A nanobody against a bacterial rhodanese-related sulfurtransferase

An arginine sits in a loop of the target, a bacterial rhodanese-related sulfurtransferase, and the starting nanobody meets it with an arginine of its own. The rest of the site combines a patch of hydrophobic side chains with loops rich in charged ones. Every structure and every shift in binding described here comes from computation, with no measurement to confirm it.

The target sequence is: MKTITRDELKRMNDMEHRDFVLINVLPKDAFNEQHIRTSINIPLESDDFIKKVELVAGDKERDIVVYCASTDCDASPKAAKKLEKAGFSNIYDYEGGTKDWFKQKSAA

The starting nanobody is: QVQLVESGGGLVQPRGSLRLSCAASGFTYPALYMSWYRQAPGKEREMVSTIDILGSEINYSDSVKGRFTISRDNAKNTVYLHMNSLKPEDTAVYYCNADGSGYRPWGQGTQVTVSS

The two are predicted to dock like this:
Amino acid sequence: MKTITRDELKRMNDMEHRDFVLINVLPKDAFNEQHIRTSINIPLESDDFIKKVELVAGDKERDIVVYCASTDCDASPKAAKKLEKAGFSNIYDYEGGTKDWFKQKSAA
Amino acid sequence: QVQLVESGGGLVQPRGSLRLSCAASGFTYPALYMSWYRQAPGKEREMVSTIDILGSEINYSDSVKGRFTISRDNAKNTVYLHMNSLKPEDTAVYYCNADGSGYRPWGQGTQVTVSS
């Protein structure tokens, strides 16, 4: 399982020519409270999680980043492993999650 | 080469209705979010509405909430904005935007004019 840092994810979001899917795997209520603006919510516990990810990604070779709330959250590494077992070839886990992404707002 | 073509604008009377369309082409992958923005004369471009690819996350600005409805047809890669109860304050050039490619093109927009 590959991981990705905040700086790498920010660079990927800013690249004109790079295309990827950013997935928040938390329940909808948590997503609604706080999420990375460019991400799509597909909860790990959702029925048809794999089918929804494939629909959103368009194929299994697309770059996909999954994340959840923080390094203490195990939903995104579980989601990444589940997707890899389903044949997705380019899965990354952003382990820092929303806590890491929004750290300056938390400090204020 | 993603291209966005807005259409459906025009001149309407107050309290009238109008339906905007934005057709996206050149996509390798579907857009994760599609959005409508508008820019009135002398003002900055502002978000009007967004919709995700699943249709499960939909947002409206407070100024249009309850009056405008966003929808999309993924088979046509097209987003719509159904505008009801139009006001002179809704007069603007309306733009669509496709997010999720890391490339954020804008079309030329479509003019909506609500007579006063």

Residues are numbered sequentially along each chain, so the nanobody does not follow an antibody numbering scheme. At the start, Y29 of CDR1 lies against target G58, D59 and R62 and hydrogen bonds to D59. Binder L32 touches target V21 and I40, while Y33 rests on S39 and I40 and hydrogen bonds to the S39 backbone. In CDR2, D52, I53 and L54 together cover target I40, I42 and V56, and E57 leans on F31. In CDR3, Y103 contacts target E16, and R104 lies near the like charge of target R37. Each step mutates the baseline, the best design so far, and is compared with it.

The first step is Y29Q+Y103H, and predicted binding is weaker. The two tyrosines had engaged separate loops of the target, Y29 around D59 and Y103 at E16. With both replaced, the nanobody cannot be placed reliably, so there are no new contacts to read. Glutamine can hydrogen bond but lacks a flat ring, which may matter at position 29, though the two mutations cannot be separated here. The starting design remains the baseline.

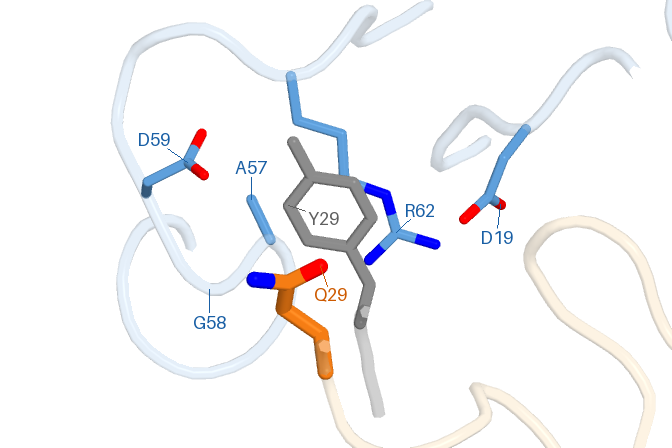
Y29Q, with the variant laid onto the earlier design's pose, shows the old side chain in gray, the new one in orange, and target residues including G58, D59 and R62 in blue. Each close-up shows one of several predicted models, with close polar atoms joined by dashes; some don't hold up in repeat predictions, and the text doesn't count them.

Next comes D99E+Y103H, both in CDR3, and predicted binding is improved. Binder D99 only grazed target T38, whereas glutamate, longer by one methylene, forms a salt bridge with R37. H103 trades the tyrosine's packing against target E16 for a hydrogen bond between the two backbones, and binder G102 gains a similar bond with R18. Nearby, Y33 shifts its packing from target S39 to T38, and L54 picks up I40. The salt bridge is an attractive explanation, since it gives R37 an opposite charge, but this step does not divide the credit. Both mutations enter the baseline.

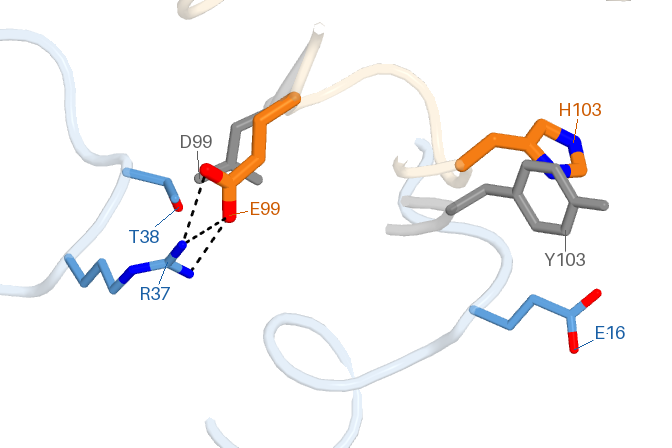
D99E+Y103H is shown with target E16, R37 and T38.

S56D, in CDR2, is predicted to diminish binding. The serine had a hydrogen bond to target K28 involving the backbone, while the aspartate only brushes K28 and K52. Binder Y33 also loses its packing against T38 and I40. An acid near two lysines sounds favorable, but no salt bridge forms, so the design appears to give up contacts for little return. The serine stays.

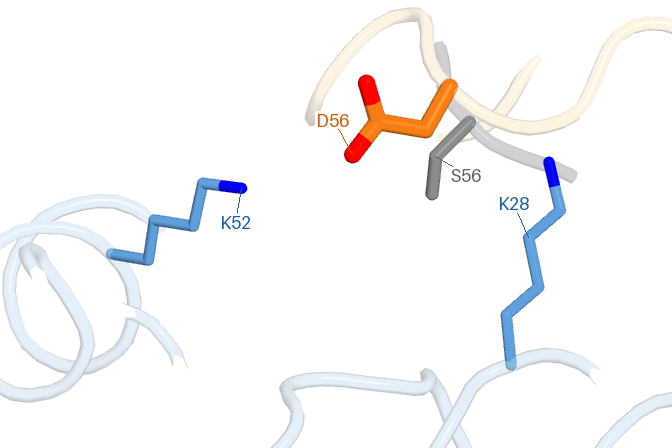
S56D is shown with target K28 and K52.

With R104W, predicted binding is reduced. The mutation removes the positive charge that CDR3 holds near target R37, but the tryptophan finds no lasting partner. Contacts also disappear elsewhere: binder Y29 with G58, Y33 with T38, and the hydrogen bond from S56 to K28. Perhaps the bulky ring unsettles the way the nanobody sits, costing more than any relief from repulsion provides. R104 is kept.

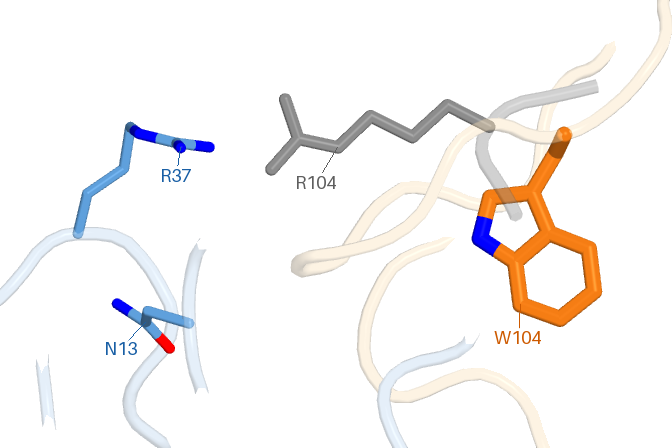
R104W is shown with target N13 and R37.

E99L is predicted to be strongly deleterious. Leucine is of roughly similar size to glutamate but cannot form the salt bridge with target R37, and the complex no longer settles into a dependable arrangement. This single mutation suggests that the carboxylate matters a good deal, plausibly because R37 is otherwise left near binder R104 without a compensating charge. The baseline retains E99.

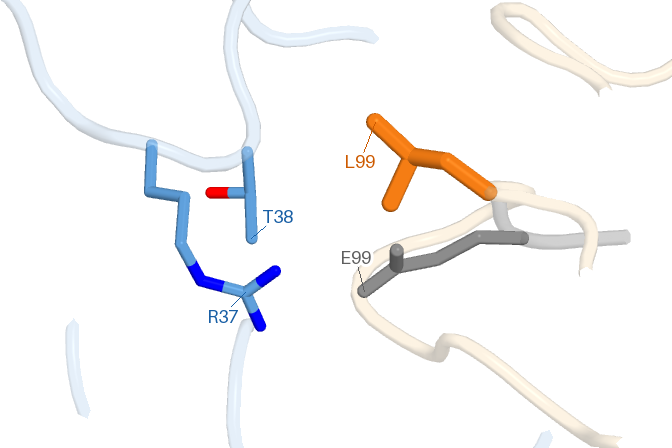
E99L is shown with target R37 and T38.

Back in CDR2, E57T is predicted to boost binding. In the baseline, the glutamate forms a salt bridge with target K28 and lies against F31, both in a helix. Threonine gives up the bridge and only skims F31, while binder Y29 gains a contact with D19. These contacts do not readily explain the gain. An exposed salt bridge between flexible side chains can be worth little, and a β-branched residue may suit the local backbone, but both ideas are conjecture. T57 is carried forward.

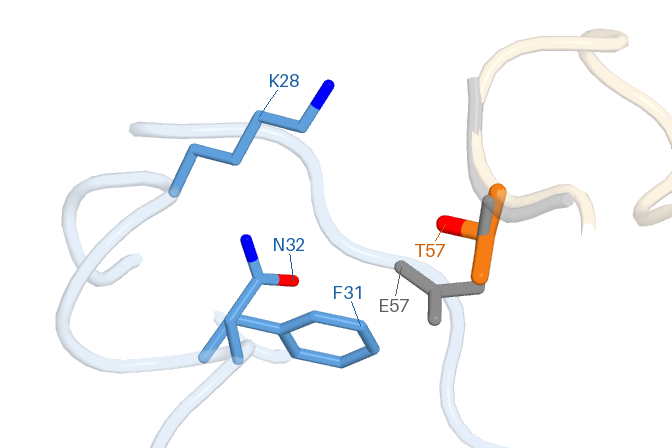
E57T is shown with target K28, F31 and N32.

Predicted binding is stronger with S101G, in CDR3. The serine made glancing contact with target R18, and the glycine makes equally light contact with D19 and R62. Binder Y29 lets go of D19 and L32 lets go of I40, so added contact is not the explanation. Glycine needs little room and tolerates unusual backbone angles, which may help CDR3 lie alongside this target loop. G101 joins the baseline.

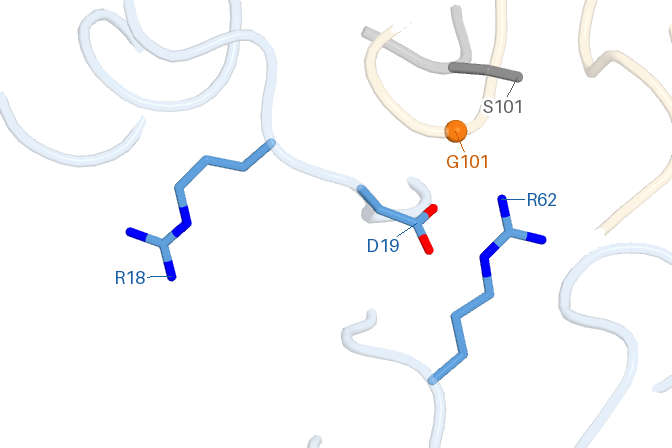
S101G is shown with target R18, D19 and R62.

The CDR1 mutation L32N makes predicted binding much weaker. Leucine rests on target V21, a hydrophobic residue in a strand, whereas asparagine leaves V21 and touches I40 instead. Neither aliphatic side chain can hydrogen bond to an amide, so the likely cost is a lost hydrophobic contact together with a polar group in nonpolar surroundings. L32 stays.

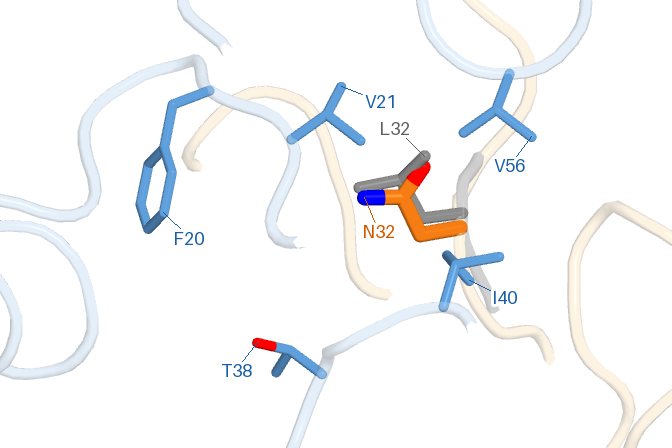
L32N is shown with target F20, V21, T38, I40 and V56.

S56D returns on a baseline that now carries T57 and G101, and predicted binding is essentially unchanged. Here the serine is only just in reach of target K28, while the aspartate makes a backbone hydrogen bond with K28 and a salt bridge with K52. The contrast with the earlier attempt may reflect the removal of the neighboring acid at binder position 57, although position 101 has changed too. Even with these new polar contacts there is no clear advantage, and S56 is retained.

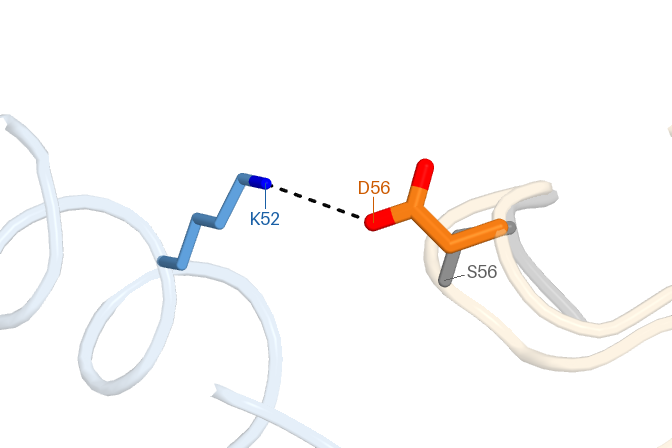
S56D is shown with target K52.

Y29R reduces predicted binding. In place of the tyrosine's contacts with target G58, D59 and R62, the arginine forms salt bridges with D19 and D59 and a hydrogen bond to the A57 backbone. It still touches R62, but now brings a like charge up to it, and the packing against G58 and D59 is gone. Repulsion and the loss of the ring probably outweigh the new bonds. The baseline keeps its tyrosine.

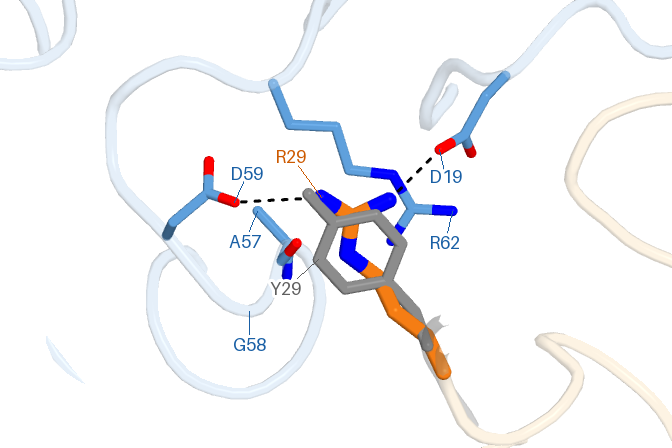
Y29R is shown with target D19, A57, G58, D59 and R62.

For G101I+G102S, predicted binding is sharply reduced. The two CDR3 glycines sat lightly against target H17, R18, D19 and R62. S102 gains a hydrogen bond to the E16 backbone and lies against E16 and H17, but I101 holds no consistent contact, and binder Y33 loses T38. Replacing both glycines may stiffen or displace the loop, though the blame cannot be assigned to either mutation alone. Neither is adopted.

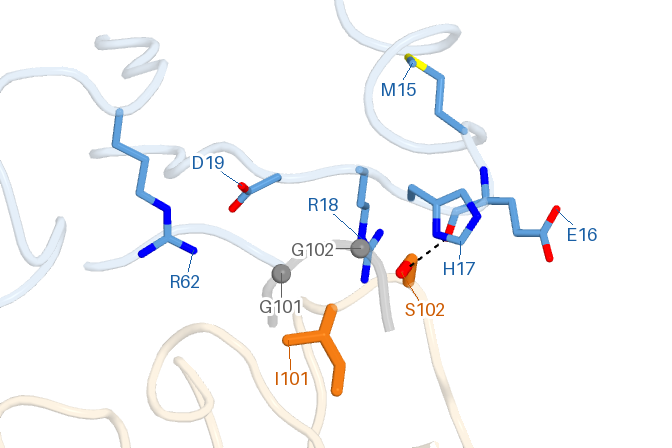
G101I+G102S is shown with target residues M15 through D19 and R62.

Y29I+L32G, in CDR1, also leaves predicted binding far weaker. The pair removes the ring and hydrogen bond at target D59 along with the side chain covering V21, and no trustworthy binding geometry emerges. The result agrees with the single mutations at these positions, without showing how much each contributes here. The baseline stands.

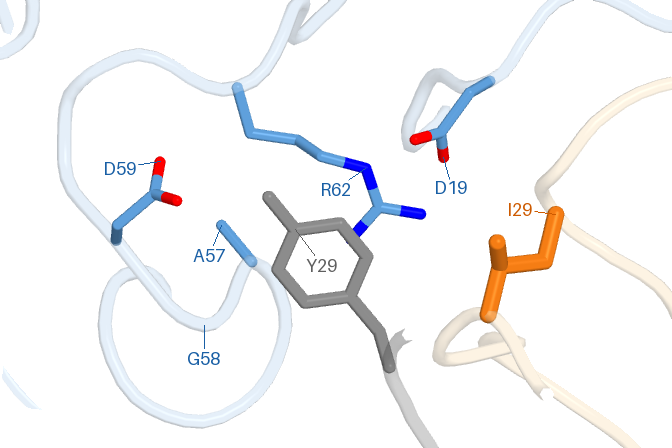
Y29I is shown with target D19, A57, G58, D59 and R62.

Y33A is predicted to diminish binding greatly. This CDR1 tyrosine lies across target T38 and I40 and hydrogen bonds to the backbone of S39 between them. Alanine is too short to do either and keeps no regular contact with the target. Tyrosine appears well suited to a stretch that offers both nonpolar surface and an available backbone group, although this step cannot separate the two contributions. Y33 remains.

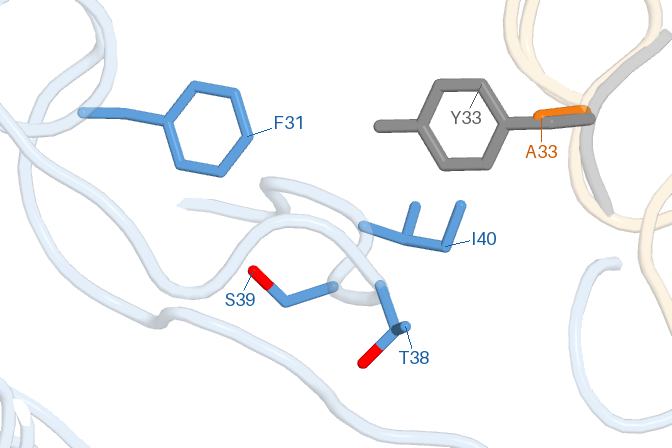
Y33A is shown with target F31, T38, S39 and I40.

Y29S is predicted to be highly deleterious. Serine preserves a hydroxyl, but holds it so near the binder backbone that the hydrogen bond to target D59 is lost. The packing goes too, leaving only a faint contact with R62. A polar group is apparently of little use here without the reach and surface of a larger side chain. The mutation is dropped.

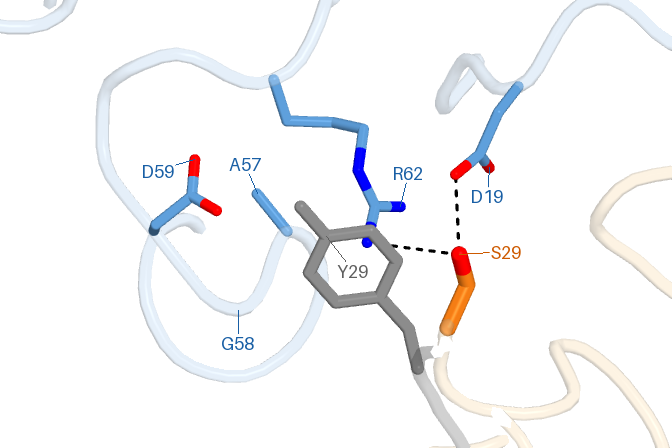
Y29S is shown with target D19, A57, G58, D59 and R62.

Y29H is predicted to be about neutral. Histidine still lies against target G58 and R62 and hydrogen bonds to D59, losing only the tyrosine's packing against D59. Set beside arginine and serine, it suggests that the position favors a flat ring bearing a hydrogen bond donor. With no clear gain, Y29 stays in the baseline.

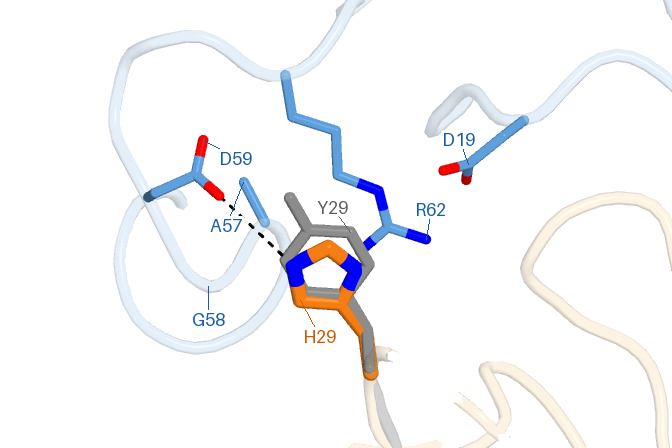
Y29H is shown with target D19, A57, G58, D59 and R62.

With G101L, predicted binding is weaker. The glycine lay just within reach of target D19 and R62, and the leucine merely brushes E16 and R62, finding no hydrophobic partner among these charged residues. Since glycine also outperformed serine, the position seems to favor minimal bulk or a flexible backbone. G101 is kept.

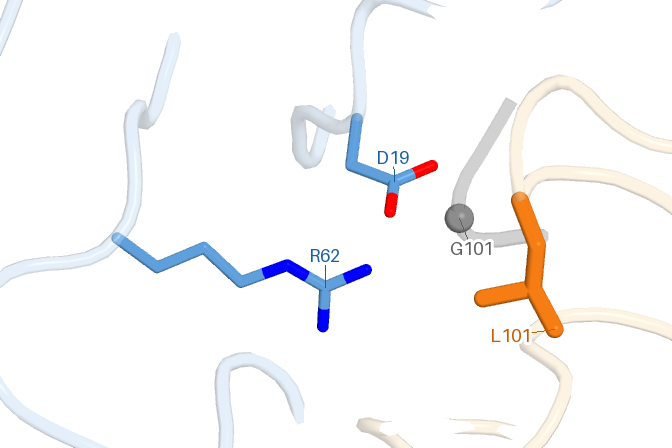
G101L is shown with target D19 and R62.

The best design overall carries E57T+D99E+S101G+Y103H. Its predicted binding is much stronger than that of the starting nanobody, and its interface is modelled with confidence.

Its sequence is: QVQLVESGGGLVQPRGSLRLSCAASGFTYPALYMSWYRQAPGKEREMVSTIDILGSTINYSDSVKGRFTISRDNAKNTVYLHMNSLKPEDTAVYYCNAEGGGHRPWGQGTQVTVSS

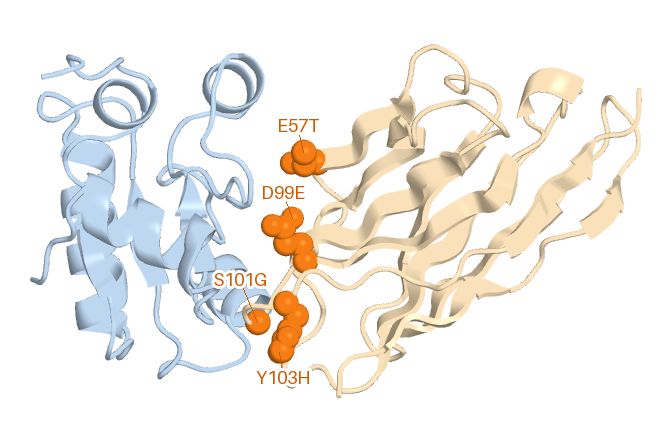
The whole final complex is shown with the target in pale blue, the binder in pale orange, and the side chains that differ from the start as orange spheres.

For this target, the predictions favor an interface carried by CDR1 and one acid in CDR3. Binder position 29 wants a ring that donates a hydrogen bond, tyrosine or histidine, against target G58, D59 and R62. Position 32 wants a hydrophobic side chain such as leucine on V21, position 33 a tyrosine spanning T38 to I40, and position 99 a glutamate that reaches R37. Binder I53 and L54 cover the hydrophobic patch of target I40, I42 and V56 in the final model, though neither was varied. Glycine is preferred at binder position 101, and threonine over glutamate at 57, beside target F31. H103 arrived together with E99, so its own contribution is unknown.

The predictions argue against short side chains at binder positions 29 and 33, a polar one at 32, leucine at 99, bulk at 101 and tryptophan at 104. They also give little reason to collect salt bridges for their own sake. The bridge to target R37 appears important, but the one to K28 is dispensable, the one to K52 brings no clear gain, and those to D19 and D59 do not make up for an arginine replacing the ring beside R62.